The target is a HEPN domain-containing protein from the Terrabacteria group.

Target sequence: MNDRALYWLEVAEYDLETARAMLGTGRYLYVGFMCHQVIEKALKAAVANAGGDPPKSHRLRMLAELAGLYDRMDDQQHHFLDLLEPLNVEARYPGEKSRISSELGADRCQSIVRRTQEMQEWIKRTL

Starting minibinder sequence: SLDEIIRGMSREEKNALIEKLLAEYQEILDKGADKDYLDAHPGALKELNREILEIMQMIARILAN

Here is the predicted structure of the unmutated complex.
Amino acid sequence: MNDRALYWLEVAEYDLETARAMLGTGRYLYVGFMCHQVIEKALKAAVANAGGDPPKSHRLRMLAELAGLYDRMDDQQHHFLDLLEPLNVEARYPGEKSRISSELGADRCQSIVRRTQEMQEWIKRTL
Amino acid sequence: SLDEIIRGMSREEKNALIEKLLAEYQEILDKGADKDYLDAHPGALKELNREILEIMQMIARILAN
Repeated sequence: MNDRALYWLEVAEYDLETARAMLGTGRYLYVGFMCHQVIEKALKAAVANAGGDPPKSHRLRMLAELAGLYDRMDDQQHHFLDLLEPLNVEARYPGEKSRISSELGADRCQSIVRRTQEMQEWIKRTL
Repeated sequence: SLDEIIRGMSREEKNALIEKLLAEYQEILDKGADKDYLDAHPGALKELNREILEIMQMIARILAN
């Protein structure tokens, strides 16, 4: 595994640890953002590991397609990418932050963090 | 102590500091995504990783207090 792929994987691990800490303090908007970042970086690692140059895109489906992983994912994994996609609040309009924040509760964020870890580990097994 | 300063901060002040740290984190990520920069600066990935870890450790410290 090359240095660029290792870099993205290590940063993804920091993001997951941060997501768990934010969950523990009830910062659910940040949980959503960090979980999006975990999967984005894991997919960028897969692109880099295949010898590609990961684009600066935040679009998870596109990254999964570039990595050659999207067609290997099941329906639940595809739906989870769709669920995570809007949680990248830094790239969204101010109204979306308010809406996303109102939709993210403790139980939903616990599920999102668990599923994020599961998908990250699935991606890592393909490298 | 830094922990005493953090404990004296309101939740809103902590969130504002976390937002600033996440903005710095994004700036470092932009460098790590720049292949031309990485090619021109051998060893940059290790330094960028260290900088990100320091930021995430500071966020964890804020969250713990």

All structures and outcomes described here were computed, and none was measured experimentally.

## Step 1: K35R and I52L

Binder Lys35, in helix 3, grazed target Arg4 and Asp53, while Ile52, in helix 4, rested against target Tyr7, Val11 and Tyr14. Together, the substitutions were predicted to impair binding. Leu52 kept the same partners, and Arg35 formed a salt bridge with Asp53 but lay near the like-charged Arg4. Repulsion or the altered branching at position 52 may have been responsible.

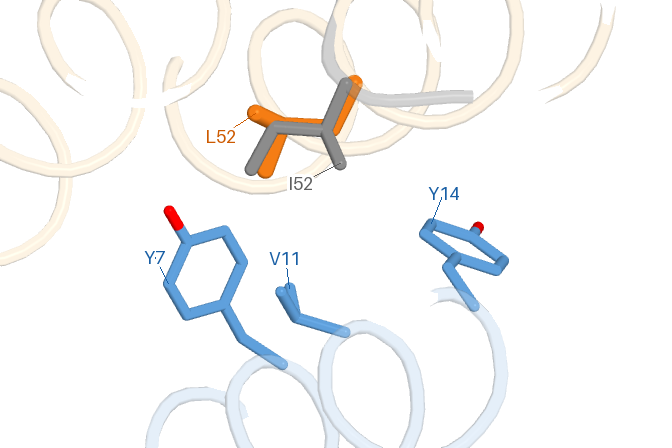
I52L beside target Tyr7, Val11 and Tyr14, with the old side chain gray, the new one orange and target residues blue. In every panel, a dashed line is a polar contact in that particular model; the text counts only contacts that most of the models share.

## Step 2: G32R and L45F

Binder Gly32, in helix 2, lay at the edge of target Arg4, Tyr7 and Trp8; Leu45, in helix 4, contacted target Asp3, Arg4 and Tyr7. Predicted affinity was much lower. Arg32 reached Trp8, but Phe45 lost Asp3, and binder Asn49 lost its hydrogen bonds to target Glu10 and Tyr14. The added bulk may have displaced helix 4.

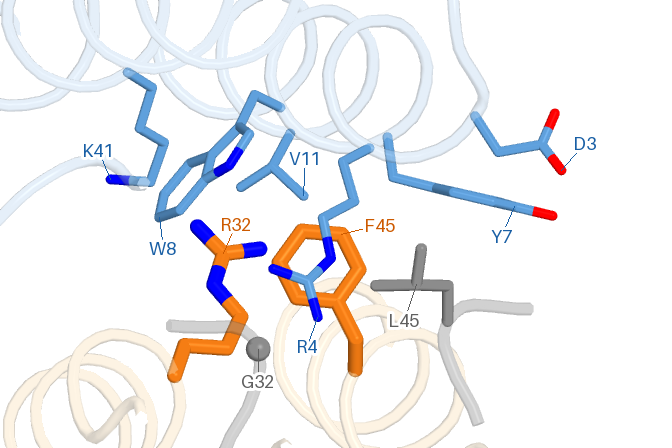
G32R and L45F near target Asp3, Arg4, Tyr7 and Trp8.

## Step 3: N15S

Binder Asn15, in helix 2, hydrogen-bonded to target Arg27. Serine here lowered predicted affinity. It only brushed Arg27 and target Tyr30, and was probably too short to keep the bond.

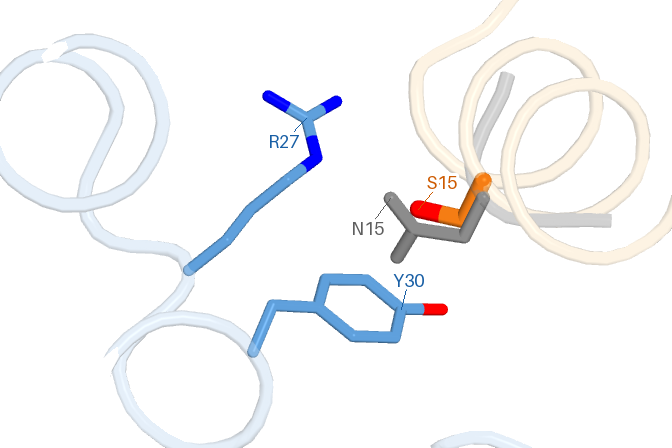
N15S with target Arg27 and Tyr30.

## Step 4: L22H

Binder Leu22, in helix 2, lay against target Tyr30 and Phe33. Histidine was predicted to impair binding severely, and the complex could not be modelled reliably. A polar ring was probably a poor replacement for leucine on this aromatic surface.

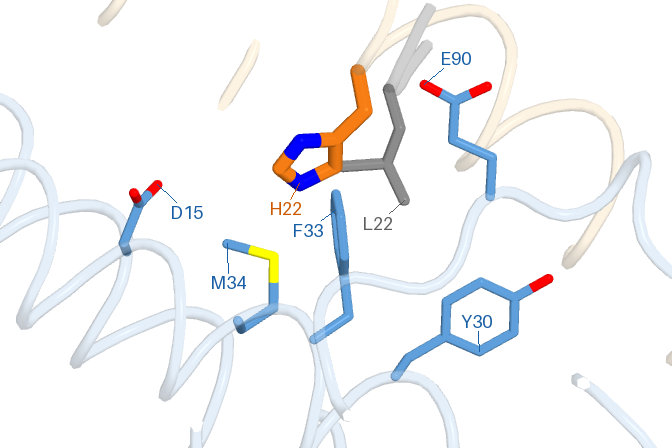
L22H near target Tyr30, Phe33 and Met34.

## Step 5: E19S

Binder Glu19, in helix 2, both touched and hydrogen-bonded to target Tyr30. Predicted affinity was essentially unchanged, and the parent was retained. Ser19 kept the hydrogen bond, while binder Ile18 and the Asn15 backbone gained contact with Tyr30. A negative charge thus appeared dispensable here.

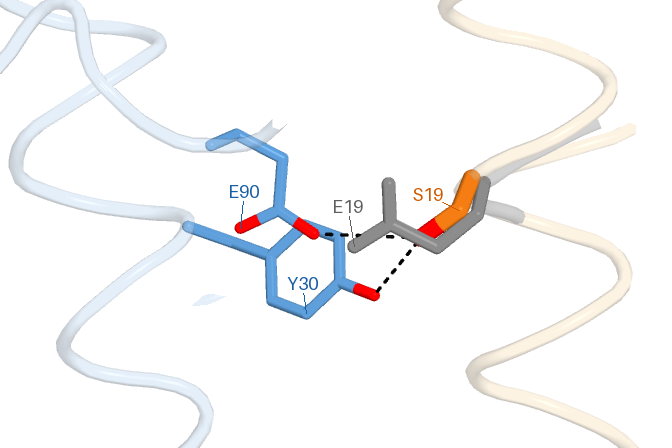
E19S with target Tyr30 and Glu90.

## Step 6: L48V and I59V

Both binder residues sat in helix 4, with Leu48 skimming target Tyr7 and Ile59 skimming target Thr18 and Met22. The pair was predicted to impair binding greatly. Val48 met Tyr7 more closely and Val59 remained peripheral, but binder Leu38 and Leu45 left target Arg4, and Asn49 lost its bond to target Tyr14. Smaller side chains that favor helices less may have altered the binder's own packing.

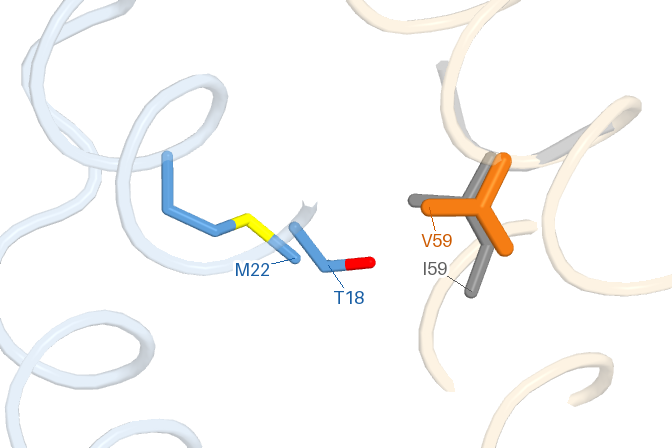
I59V beside target Thr18 and Met22.

## Step 7: L63W

Near the end of helix 4, binder Leu63 nestled against target Ala21, Met22, Thr25 and Arg27. With tryptophan, predicted affinity fell sharply. No dependable binding arrangement emerged, suggesting that the indole was too large for the site.

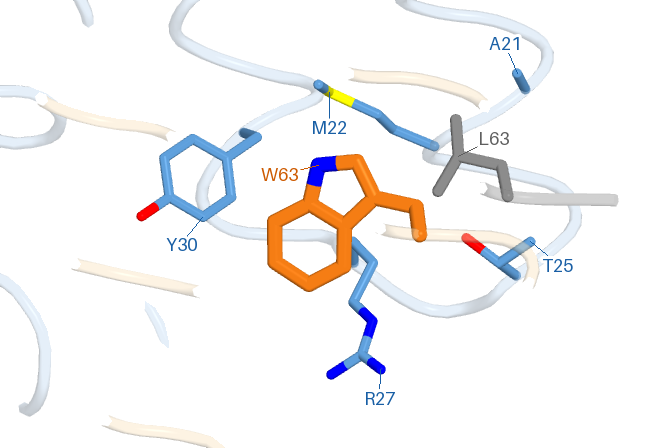
L63W among target Ala21, Met22, Thr25 and Arg27.

## Step 8: L29M

Binder Leu29, in helix 2, leaned on target Lys41. Methionine gave a far lower predicted affinity. It kept Lys41 and added target Tyr7, Trp8 and Val11, while binder Asn49 no longer packed against target Tyr14. The contacts did not readily explain so large a loss.

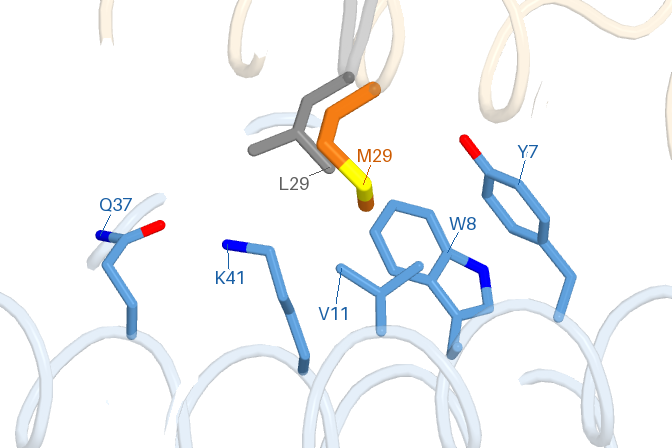
L29M with target Tyr7, Trp8, Val11 and Lys41.

## Step 9: R11D and I28V

In helix 2, binder Arg11 hydrogen-bonded to the backbone of target Thr25 and lay against target Arg27 despite their like charges; Ile28 grazed target Tyr7. The substitutions were predicted to impair binding. Val28 stayed peripheral, and Asp11 lost the hydrogen bond without forming a salt bridge to Arg27. Arginine's reach may have mattered more than charge matching, although I28V could have contributed.

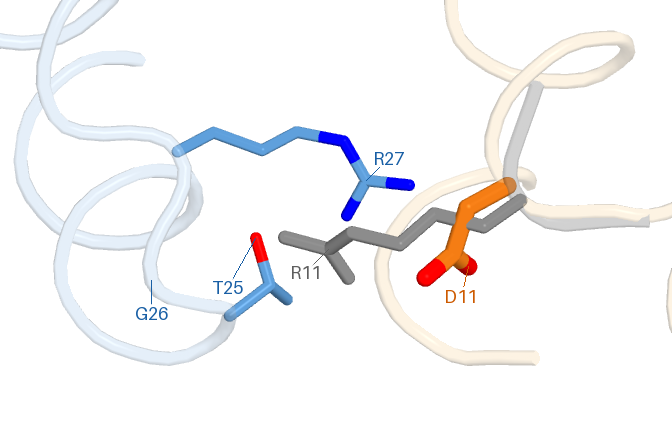
R11D near target Thr25, Gly26 and Arg27.

## Step 10: K35E and L45E

Binder Lys35 lightly touched target Arg4 and Asp53, and Leu45 covered target Asp3, Arg4 and Tyr7. Predicted affinity dropped steeply. Glu35 formed a salt bridge with Arg4 but approached the like-charged Asp53. Glu45 kept only Arg4, and binder Asn49 lost target Tyr14. Trading nonpolar packing for charge beside Asp3 plausibly cost more than the salt bridge returned.

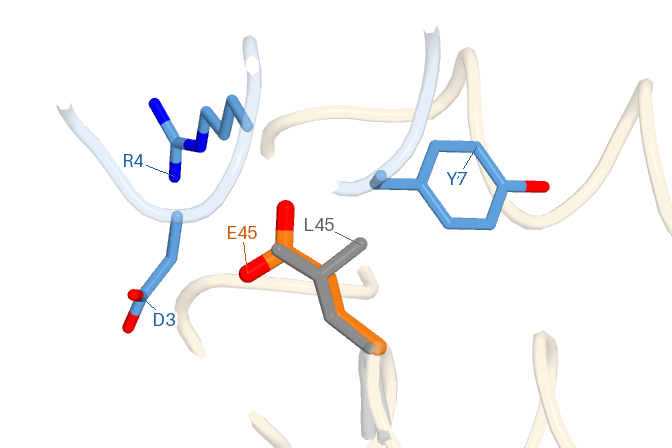
L45E beside target Asp3, Arg4 and Tyr7.

## Step 11: N15I and L48V

Binder Asn15 supplied a hydrogen bond to target Arg27, whereas Leu48 made only glancing contact with target Tyr7. The combination was predicted to impair binding badly, leaving the binder's placement uncertain. Isoleucine's side chain could not form that bond, but L48V had also accompanied a large loss in step 6, so either could have been responsible.

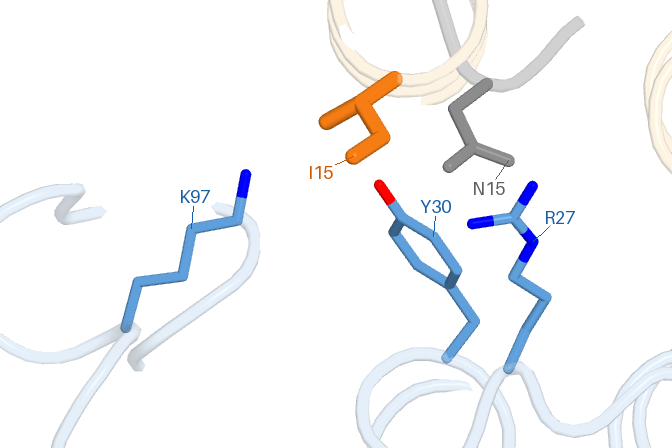
N15I near target Arg27, Tyr30 and Lys97.

## Step 12: G32Y and L45V

Binder Gly32 bordered target Arg4, Tyr7 and Trp8, and Leu45 sat against target Asp3, Arg4 and Tyr7. The variant had much lower predicted affinity. Tyr32 met Tyr7 and Trp8, but Val45 retained only Tyr7. Binder Ala33 lost Trp8, Leu38 lost Arg4, and Asn49 lost its bond to target Tyr14. Crowding at position 32, a poorer fit at 45, or both could account for this.

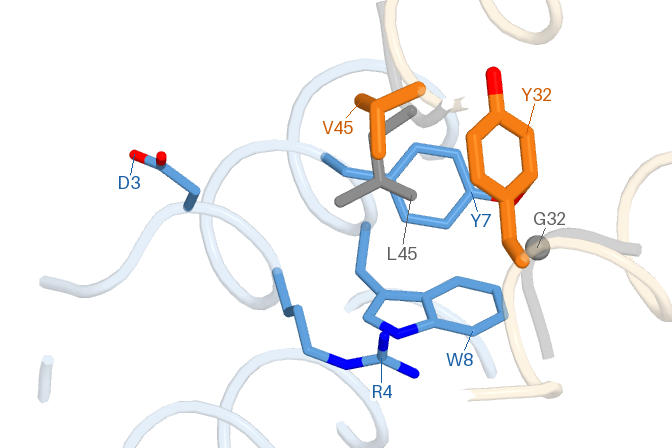
G32Y and L45V near target Asp3, Arg4, Tyr7 and Trp8.

## Step 13: L63Y

Tyrosine replaced binder Leu63, which contacted target Ala21, Met22, Thr25 and Arg27. It was predicted to impair binding heavily, and no trustworthy model of the complex resulted. As with tryptophan, the site seemed unable to accommodate a large ring.

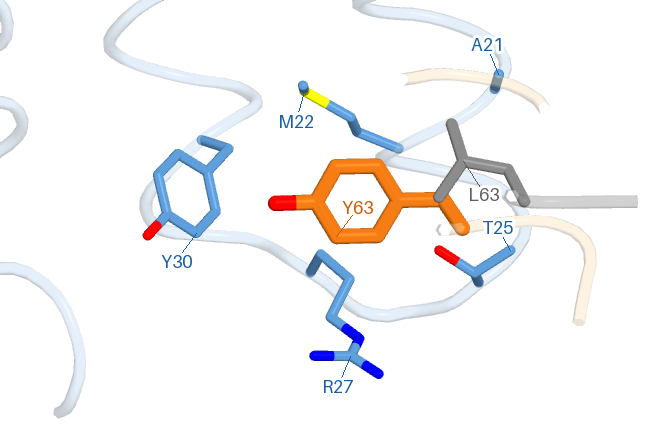
L63Y among target Ala21, Met22, Thr25 and Arg27.

## Step 14: Q26K

Binder Gln26, in helix 2, made only faint contact with target Gln37 and His58. Lysine was predicted to improve binding, and this variant became the parent. Lys26 lay against target Phe33, although binder Leu38 loosened from target Arg4. Lysine's long aliphatic stem may have suited the aromatic ring.

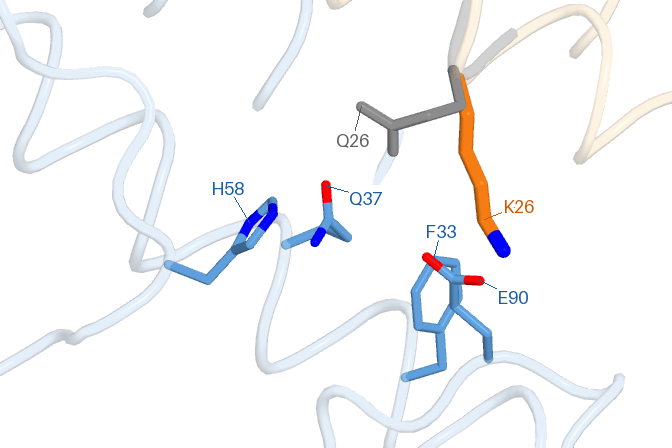
Q26K with target Phe33, Gln37, His58 and Glu90.

## Step 15: L63A

In the new parent, binder Leu63 still met target Ala21, Met22, Thr25 and Arg27. Alanine lowered predicted affinity. Ala63 touched Ala21 and Met22, and its backbone hydrogen-bonded to Thr25 and Arg27. Binder Ile18 and Met56 gained contact with target Met22 and Met34, respectively, but apparently did not compensate for an underfilled site.

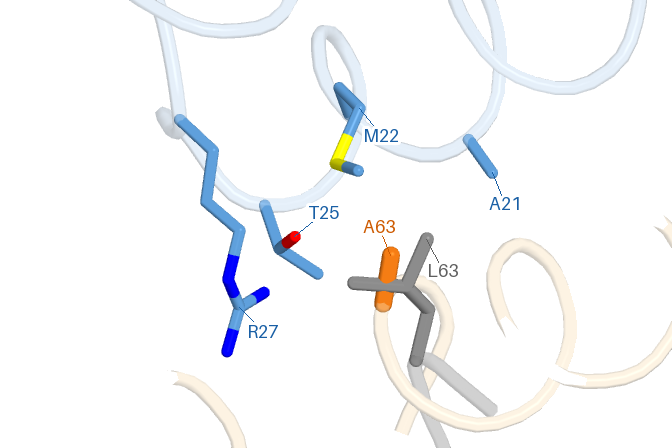
L63A beside target Ala21, Met22, Thr25 and Arg27.

## Step 16: N49H and L63A

Binder Asn49, in helix 4, touched target Tyr7 and Tyr14 and hydrogen-bonded to Glu10 and Tyr14; Leu63 occupied the site around target Met22. Predicted affinity was far below the parent's. Ala63 behaved as before. His49 kept Tyr7 and Glu10 but lost Tyr14, and binder Ile52 lost both tyrosines. Because L63A alone had cost less, the bulkier histidine probably caused the additional loss.

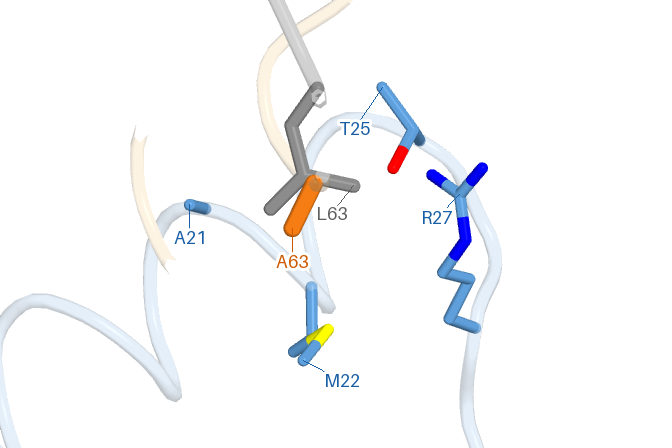
L63A with target Ala21, Met22, Thr25 and Arg27.

## Step 17: L29F and L38N

Binder Leu29 rested on target Lys41, and Leu38, in helix 3, now only grazed target Arg4. This pair was predicted to impair binding. Asn38 drew closer to Arg4, and Phe29 added target Tyr7, Trp8 and Val11, as methionine had. However, binder Ile18, Tyr25 and Lys26 lost packing with target Arg27, Asp15 and Phe33, respectively. Helix 2 may have shifted, though neither substitution was tested alone.

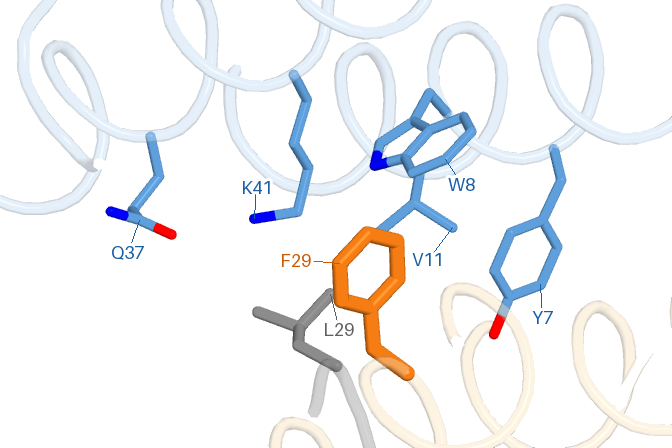
L29F with target Tyr7, Trp8, Val11 and Lys41.

## Step 18: E19D and Y25K

In helix 2, binder Glu19 hydrogen-bonded to target Tyr30, while Tyr25 hydrogen-bonded to target Asp15 and Lys41 and touched Phe33. Predicted affinity was higher, and both substitutions were kept. Asp19 preserved the Tyr30 contacts, and Lys25 formed a salt bridge with Asp15 despite the nearby positive charge of Lys41. Binder Asn15 gained Tyr30 and Leu38 regained target Arg4, while Lys26 left Phe33. The salt bridge was a plausible source of the gain, but E19D may have shared in it.

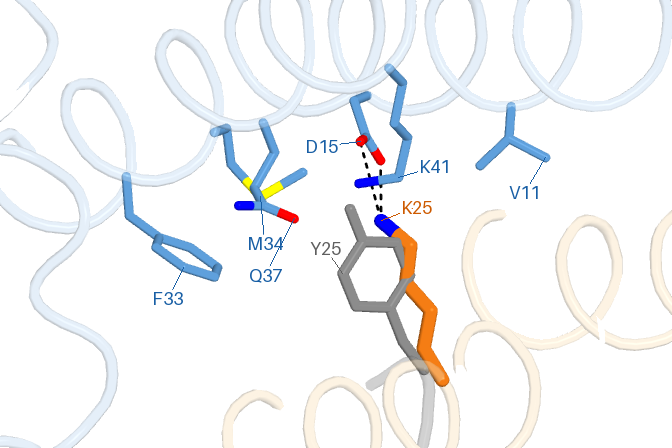
Y25K near target Asp15, Phe33 and Lys41.

## The final design

The best design carried E19D, Y25K and Q26K. Its interface was modelled with confidence, and its predicted affinity was far higher than that of the starting design.

Final sequence: SLDEIIRGMSREEKNALIDKLLAEKKEILDKGADKDYLDAHPGALKELNREILEIMQMIARILAN

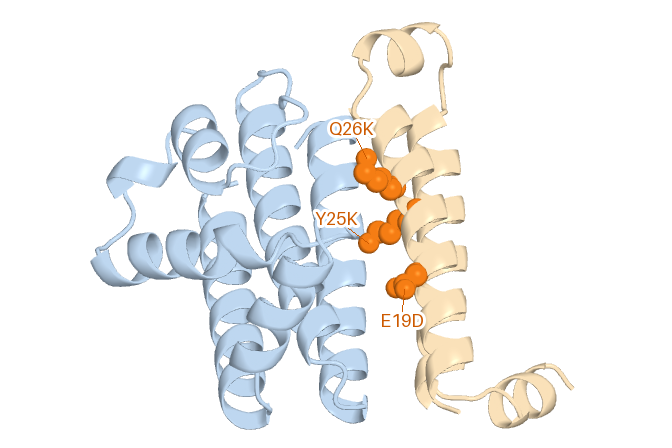
The final complex, with the target pale blue, the binder pale orange and the substituted side chains as orange spheres.

Along binder helix 4, the predictions favored medium-sized aliphatic residues: Leu45 against target Asp3, Arg4 and Tyr7, Ile52 against Tyr7, Val11 and Tyr14, and Leu63 beside Ala21 and Met22. Only position 63 was tested in isolation, and there alanine seemed too small and aromatic rings too large. Binder Leu53 and Met56, never varied, also covered target Tyr14. Position 49 appeared to need a compact amide bonded to target Glu10 and Tyr14.

Along helix 2, they favored Leu22 on target Tyr30, Leu29 on target Lys41, and polar side chains able to reach their partners: Arg11 to the target Thr25 backbone, Asn15 to target Arg27, and a hydrogen-bonding residue at 19 to Tyr30. Lysine was preferred at 26 and, together with Asp19, at 25, opposite target Asp15.

The predictions disfavored histidine at binder positions 22 and 49 and, in paired substitutions, bulk at 32 and valine at 48. Added contacts or salt bridges were generally not predicted to help when existing interactions were lost, particularly those between binder Asn49 and target Tyr14.